# Shaping a nanobody against a phage head-tail connector protein

The starting design is a 116-residue nanobody that sits against a largely helical surface of its target, a phage gp6-like head-tail connector protein.

Target sequence: MLEIVKNRCGIAESVTVYDGDIDLYIKDCLADMAASGVPERLVTNSDDYEGVVTAVSLYVKAYLGNDRTDTEKYLQLYRKKVFRLSLEEGGS

Starting design: QLQLVESGGGLVQAGGSLRLSCTASGSFDYQGWFRQGPGKEREFVAVISVDEGTTYYVDSVKGRFTISRDNAKNTLYLQMNSLKSEDTAVYYCAAFNLSSPFRRYWGKGTRVTVSS

Predicted starting complex, target first:
């Protein structure tokens, strides 16, 4: 998950200064998805699902950036994506 | 407070049609229909974005069911055509606010029985 998200954010593999923060954002994001009703199988196997990878990348972009307007935009896209994921079979 | 009241359920022959209604109080980001068949978990049927009118359907109902809203009455509809016995379920109106985490609100449900 970490390297995929770095690539989506335009961060080279050799740049490791953000890795700790990105790992925490990923953990936070997956917890929020579970709480929002995304099926457990998608959250626990998150690397296997393109829709989950997209949602995590939007969440991380929202919080790694310095621009508050971009933060709100990425979070809106994230919430819509999570809503769509919560409609998958096996959601509660 | 926040209330969702379904109506329009009943007994219908296979191939028939029904229209479900849901009156709501309050504001939401999305509304939709879910259903629960005998001995099954509640499953997604259809959803509509309140502001944009964008719709999404489960594949098994595409082309047969149509979700719509009357914004002036804050009323959600589900037009169900070409009904099959597998559509037999309790149908629940749902509303969603996209907070963190999402908030979900459910109606009491209305029963739809499709006879062969």
């Amino acid at each position: 998950m970490l390297e995929i998200v770095k690539n989506r954010c335009g961060i080279a593999e050799s740049v490791t200064v953000y890795d700790g923060d990105i790992d925490l954002y990923i953990k936070d994001c997956l917890a929020d998805m579970a709480a929002s009703g995304v099926p457990e199988r998608l959250v626990t196997n998150s690397d296997d699902y393109e829709g989950v990878v997209t949602a995590v990348s939007l969440y991380v972009k929202a919080y790694l950036g310095n621009d508050r307007t971009d933060t709100e935009k990425y979070l809106q896209l994230y919430r819509k994506k999570v809503f769509r994921l919560s409609l998958e079979e096996g959601g509660s | 407070q926040l209330q969702l009241v379904e109506s329009g359920g009943g007994l219908v022959q296979a191939g028939g049609s029904l229209r479900l209604s849901c009156t709501a109080s309050g504001s939401f980001d999305y509304q939709g229909w879910f259903r629960q068949g005998p001995g099954k978990e509640r499953e997604f049927v259809a959803v509509i974005s309140v502001d944009e009118g964008t719709t999404y359907y489960v594949d098994s109902v595409k082309g047969r069911f149509t979700i719509s809203r009357d914004n002036a009455k804050n009323t959600l509809y589900l037009q169900m055509n070409s009904l099959k016995s597998e559509d037999t379920a309790v149908y629940y109106c749902a509303a969603f606010n996209l907070s963190s985490p999402f908030r979900r609100y459910w109606g009491k449900g209305t029963r739809v029985t499709v006879s062969s």

Every structure here is modelled, and every verdict on binding comes from a prediction about the interface rather than a measurement. Residues are numbered sequentially along each chain, not by an antibody scheme.

The binder gathers Tyr30, Val47, Phe96, Leu98 and Phe102 around target Phe83, while its Phe44 and Tyr56 cover target Leu87. Its third hypervariable loop, CDR3, also reaches target Ala35 and Ser36, and its Glu52 pairs with target Lys80. Each candidate is made from the best design so far, called the reference, and compared with it. Mutations are always in the binder.

## 1. V47I/Y56W/F102D

Binder Val47 touches target Phe83, and binder Tyr56 lies against target Arg84 and Leu87. In CDR3, Phe102 contacts target Ser36, Arg79, Val82 and Phe83, with a backbone hydrogen bond to Ser36.

The combination is expected to hurt badly. No reliable pose emerges. Placing a charged aspartate on a partly nonpolar surface is a plausible cause, but the mutations cannot be separated.

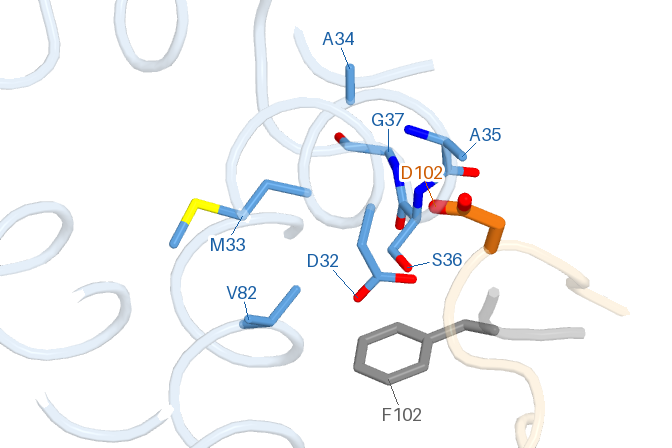
F102D laid onto the reference pose, with the old side chain gray, the new one orange and target residues, including Ala35, Ser36 and Val82, blue. These views use one predicted model apiece and draw its polar contacts as dashes; the discussion ignores those that don't recur across predictions.

## 2. E52R/T54S/F102P

Binder Glu52 forms the salt bridge to target Lys80, binder Thr54 has no lasting contact, and binder Phe102 spans target Ser36 and Phe83.

A large loss in binding is expected, and the binder cannot be placed with confidence. Arginine may repel the target lysine, and proline may distort the backbone that bonds to target Ser36.

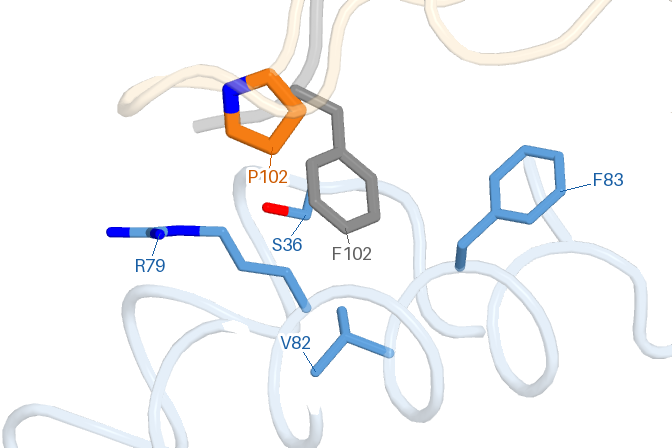
F102P laid onto the reference pose beside target Ser36, Arg79, Val82 and Phe83.

## 3. F102N

This mutation alone replaces the ring lying against target Val82 and Phe83 with a small polar amide. It is expected to hurt.

Binder Asn102 hydrogen-bonds to the backbone of target Ala35, but the old packing disappears. Binder Pro101 leaves that alanine, and binder Arg104 moves its hydrogen bond from target Ser36 to Ser86. The new polar contacts apparently cannot repay the lost nonpolar ones.

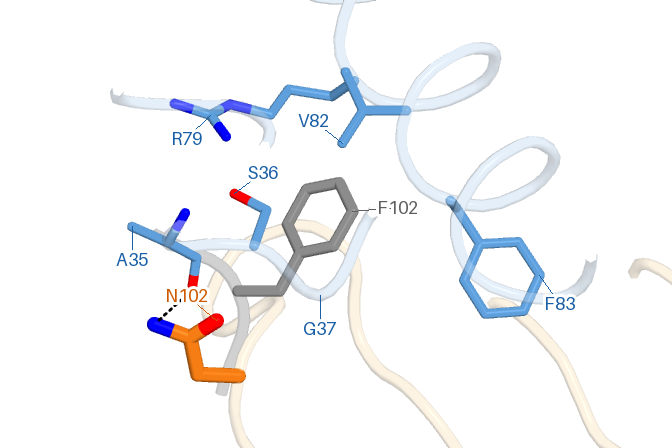
F102N with target Ala35, Ser36, Arg79, Val82 and Phe83.

## 4. P101R

Binder Pro101, in CDR3, rests on target Ala35. Arginine in its place is expected to hurt.

The new side chain keeps that contact and adds a salt bridge to target Asp32, but binder Phe102 loses its backbone hydrogen bond to target Ser36. Proline may be holding the loop in a shape that suits its bulky neighbour.

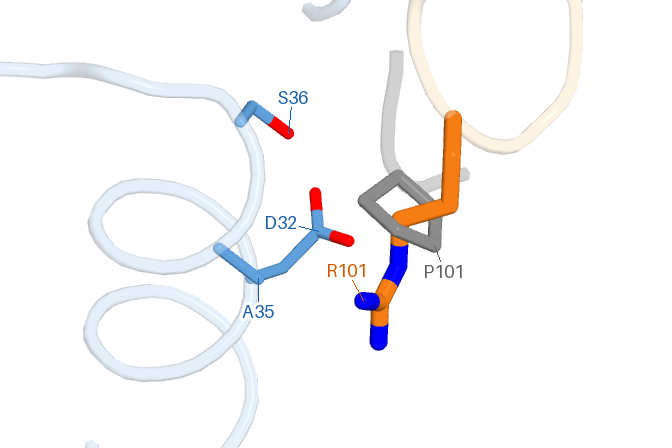
P101R with target Asp32, Ala35 and Ser36.

## 5. Y30M

Binder Tyr30, in the CDR1 region, presses against target Phe83. Changing it to methionine is expected to hurt severely.

There is no dependable pose to inspect. A flexible hydrophobic chain is probably a poor substitute for a flat ring meeting another ring.

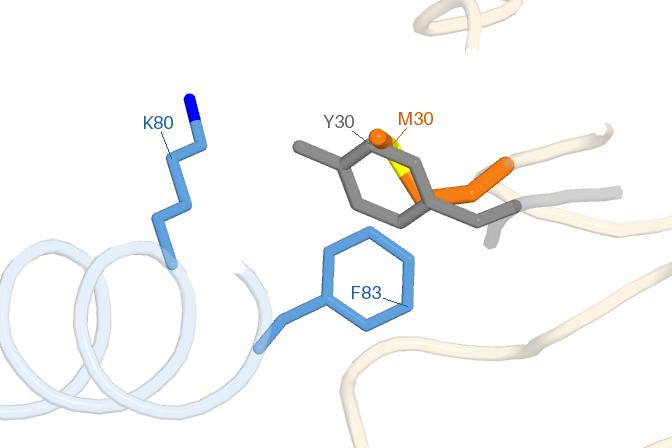
Y30M with target Lys80 and Phe83.

## 6. P101Y

Tyrosine now replaces the binder proline that touches target Ala35. The prediction is that this hurts.

The alanine contact survives, but binder Phe102 again loses its backbone bond to target Ser36. That such different side chains cause the same loss suggests that removing proline unsettles this version of the loop.

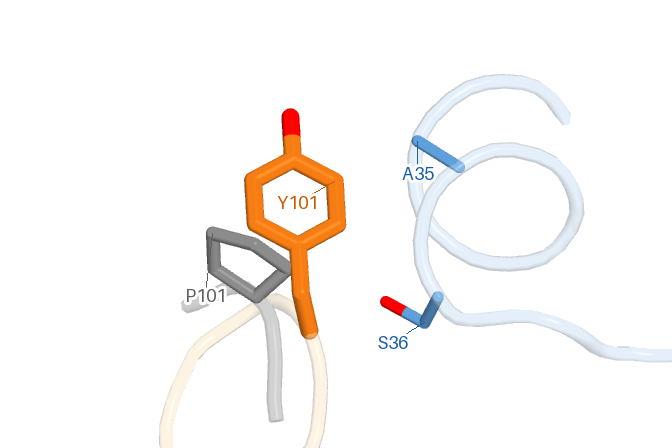
P101Y near target Ala35 and Ser36, with the old binder laid onto the new pose.

## 7. Y30I/L98I/R104K

Binder Tyr30 and Leu98 both touch target Phe83, and the leucine also meets target Arg79 and Lys80. Binder Arg104 hydrogen-bonds to the backbone of target Ser36.

Together these mutations are expected to hurt, and the pose is uncertain. Losing the tyrosine ring would fit candidate 5, though altered branching at 98 or shorter reach at 104 could contribute.

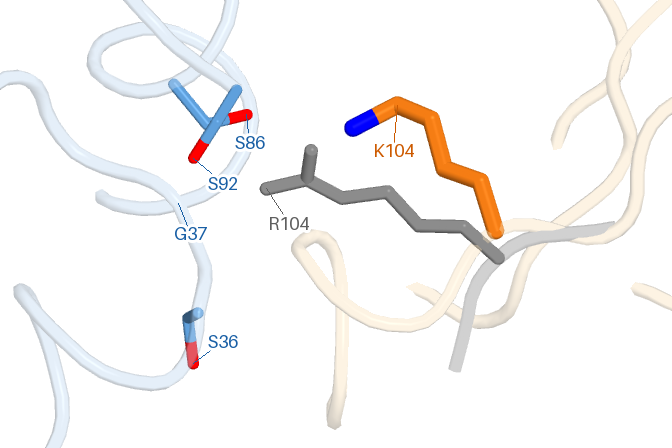
R104K laid onto the reference pose near target Ser36, Gly37, Ser86 and Ser92.

## 8. S100Q

Binder Ser100 only grazes target Asp32 and Arg79. Glutamine is expected to make little difference, so the starting design remains the reference.

The longer side chain does settle against target Asp32. Such a polar contact may gain about as much as it costs in lost flexibility and hydration.

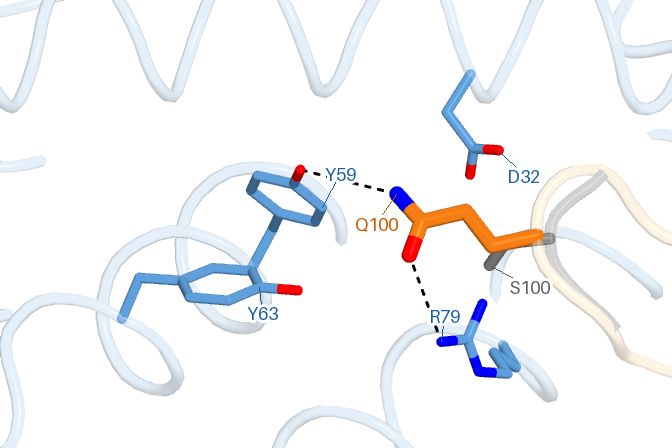
S100Q with target Asp32, Tyr59, Tyr63 and Arg79.

## 9. S100P/F102P/R104L

All of these sites lie in CDR3. Ser100 skims the target, Phe102 packs into it, and Arg104 bonds to the backbone of target Ser36.

This set is expected to hurt greatly and yields no trustworthy pose. Three consecutive prolines may lock the loop in an unsuitable shape, and the leucine side chain cannot supply arginine's hydrogen bond.

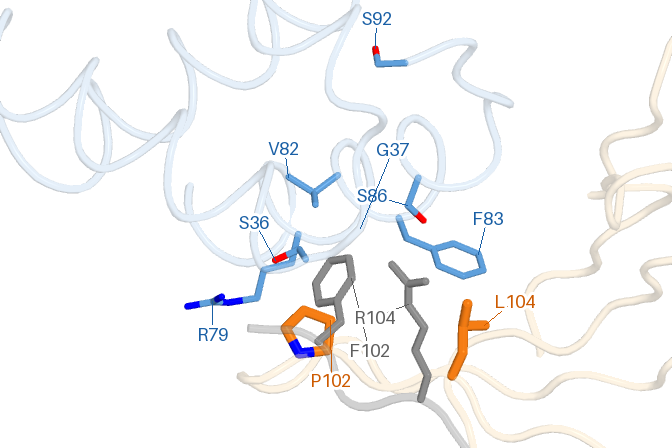
F102P/R104L with target residues including Ser36, Val82, Phe83 and Ser86.

## 10. E52D/F96W/F102V

Binder Glu52 pairs with target Lys80. Binder Phe96 and Phe102 both touch target Phe83, with the latter also covering target Ser36, Arg79 and Val82. The combination is expected to help and becomes the reference.

Binder Trp96 reaches target Leu87 as well as Phe83. Binder Val102 keeps the backbone bond to target Ser36 and still touches it and Val82, while binder Asp52 gives up the salt bridge. Elsewhere, binder Ser100 gains a hydrogen bond to target Arg79, binder Pro101 meets target Ser36, and binder Arg104 trades its bond there for contact with target Ser92.

A larger ring at 96 and a smaller nonpolar group at 102 may fit the surface better together, but no single mutation can take the credit.

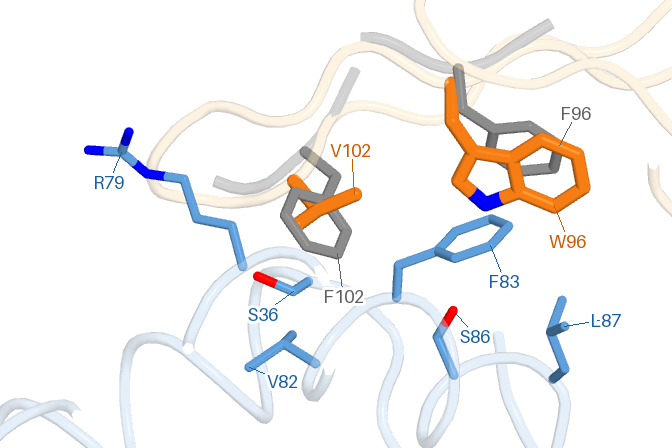
F96W/F102V with target Ser36, Arg79, Val82, Phe83, Ser86 and Leu87.

## 11. P101R

The mutation from candidate 4 returns, with binder Pro101 now touching target Ala35 and Ser36. This time it is expected to help, and it is carried forward.

Binder Arg101 again forms a salt bridge with target Asp32. The binder framework also engages target Glu89, through packing by Phe34, a salt bridge from Arg42 and a backbone hydrogen bond from Phe44. Binder Tyr56 loses its contact with target Arg84, and binder Ser100 and Arg104 lose hydrogen bonds to target Arg79 and Ser92, respectively.

Unlike before, the backbone bond from position 102 to target Ser36 survives. The remodelled loop may no longer need proline, which illustrates how a mutation's effect depends on its neighbours.

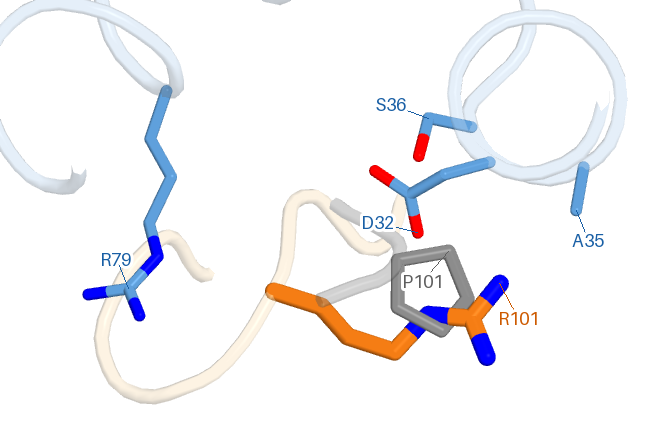
P101R with target Asp32, Ala35, Ser36 and Arg79.

## 12. L98F

Binder Leu98 nestles among target Arg79, Lys80 and Phe83. Phenylalanine here is expected to hurt substantially.

The ring retains target Arg79 and Phe83 but loses Lys80. Backbone hydrogen bonds from binder Phe44 to target Glu89 and from binder Ser99 to target Arg79 also vanish. The extra bulk probably shifts the binder out of its close fit.

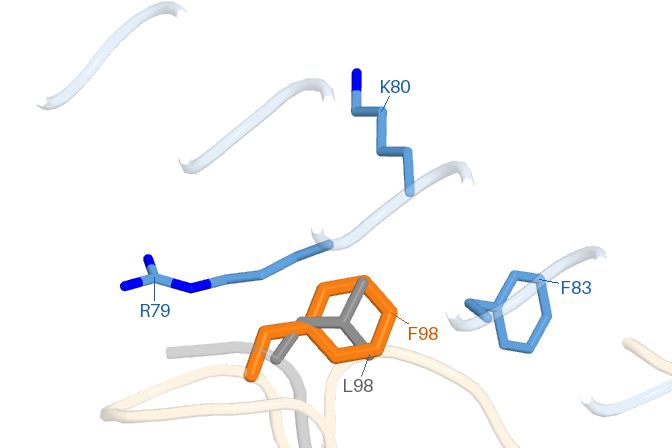
L98F with target Arg79, Lys80 and Phe83.

## 13. S49N

Binder Ser49, in CDR2, has no persistent contact with the target. Asparagine is expected neither to help nor to hurt, and it is not kept. It finds no steady partner either, which likely explains the indifference.

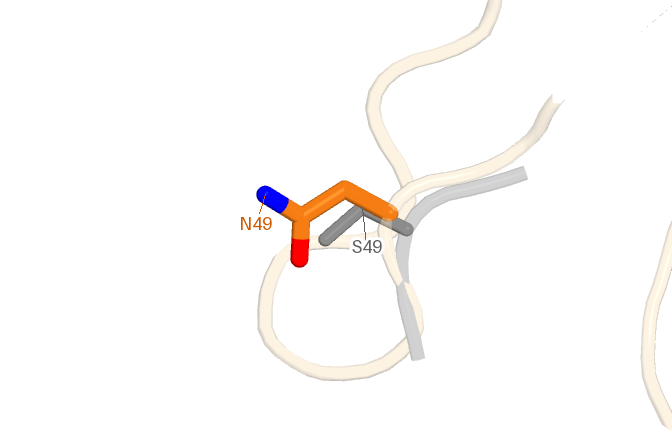
S49N, with no target residue close enough to draw.

## 14. Y30L

Leucine replaces the binder tyrosine that leans on target Phe83. The expected harm is large, and no convincing pose results.

Methionine and leucine have now each fared poorly as single mutations, in different references. Hydrophobicity alone seems insufficient here, although these candidates do not separate the value of tyrosine's ring from that of its hydroxyl.

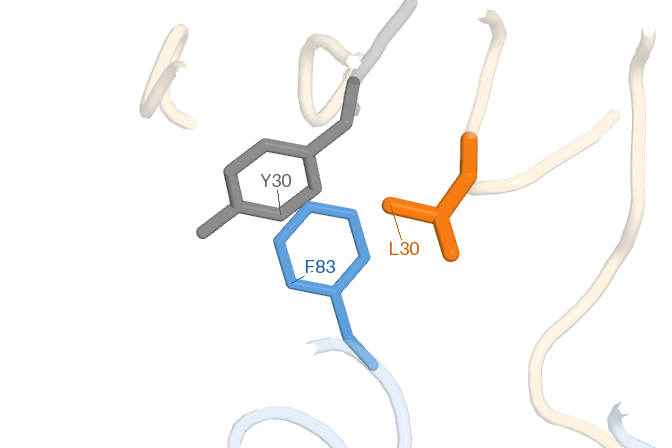
Y30L beside target Phe83.

## 15. T54S/N97D/S99E

Binder Thr54 and Asn97 make no steady target contact, while binder Ser99 bonds through its backbone to target Arg79. Predicted binding is essentially unchanged, and the reference stands.

Binder Ser54 and Asp97 remain unengaged, and Glu99 keeps the same backbone bond. The added negative charges form no salt bridge with the target, which may be why they bring no benefit.

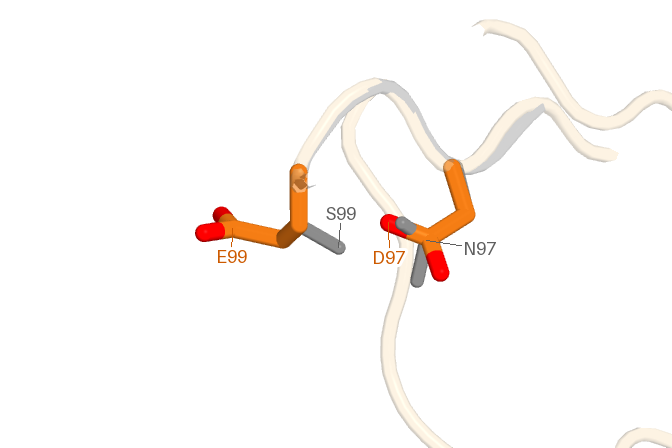
N97D/S99E, with no target residue near enough to be shown.

## 16. F28I/S99Y/S100P

Binder Phe28 has no stable target contact, whereas binder Ser99 and Ser100 both make backbone hydrogen bonds to target Arg79. These mutations are expected to help, and the candidate becomes the reference.

Binder Tyr99 exchanges its hydrogen bond for packing against target Arg79, and binder Pro100 preserves its backbone bond. Binder Ile28 stays unengaged, and the backbone bond between binder Phe44 and target Glu89 is lost. Tyrosine may offer the arginine a broad surface while proline steadies the loop, but their contributions are not isolated.

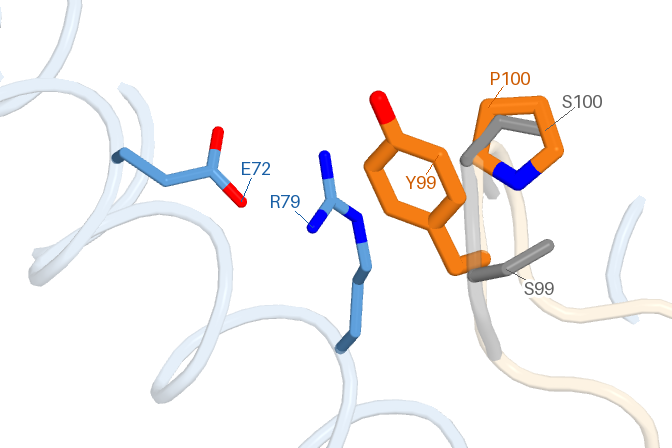
S99Y/S100P with target Glu72 and Arg79.

## The resulting design

Candidate 16 is the best overall. It carries F28I/E52D/F96W/S99Y/S100P/P101R/F102V and is predicted to bind far better than the starting design, with a confidently modelled interface.

Final sequence: QLQLVESGGGLVQAGGSLRLSCTASGSIDYQGWFRQGPGKEREFVAVISVDDGTTYYVDSVKGRFTISRDNAKNTLYLQMNSLKSEDTAVYYCAAWNLYPRVRRYWGKGTRVTVSS

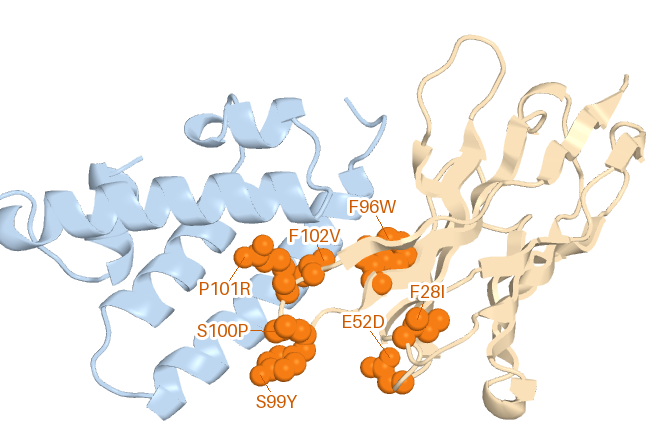
The whole final complex, with the target pale blue, the binder pale orange and the side chains that differ from the start as orange spheres.

## What this target wants from a binder

The predictions favor a closely fitted nonpolar core over target Phe83 and Leu87. Binder Tyr30, Val47, Trp96 and Leu98 surround the phenylalanine, while binder Phe34, Phe44 and Trp96 cover the leucine. Shape matters, with tyrosine preferred at 30 and leucine at 98.

Beside this core, they favor a nonpolar side chain such as valine at binder position 102, with its backbone bonded to target Ser36. Binder Tyr99 and Pro100, introduced together, engage target Arg79. At the rim, positive charges suit the target's acids: binder Arg101 pairs with target Asp32, and binder Arg42 and Arg104 with target Glu89. Arginine at 101 is favored only after E52D/F96W/F102V, and the original salt bridge to target Lys80 appears dispensable.

The predictions argue against methionine or leucine at binder position 30, phenylalanine at 98, and asparagine at 102. Aspartate and proline at 102 are also suspect, though seen only alongside other mutations. A new contact is favored most when it leaves the core packing and the backbone bond to target Ser36 intact.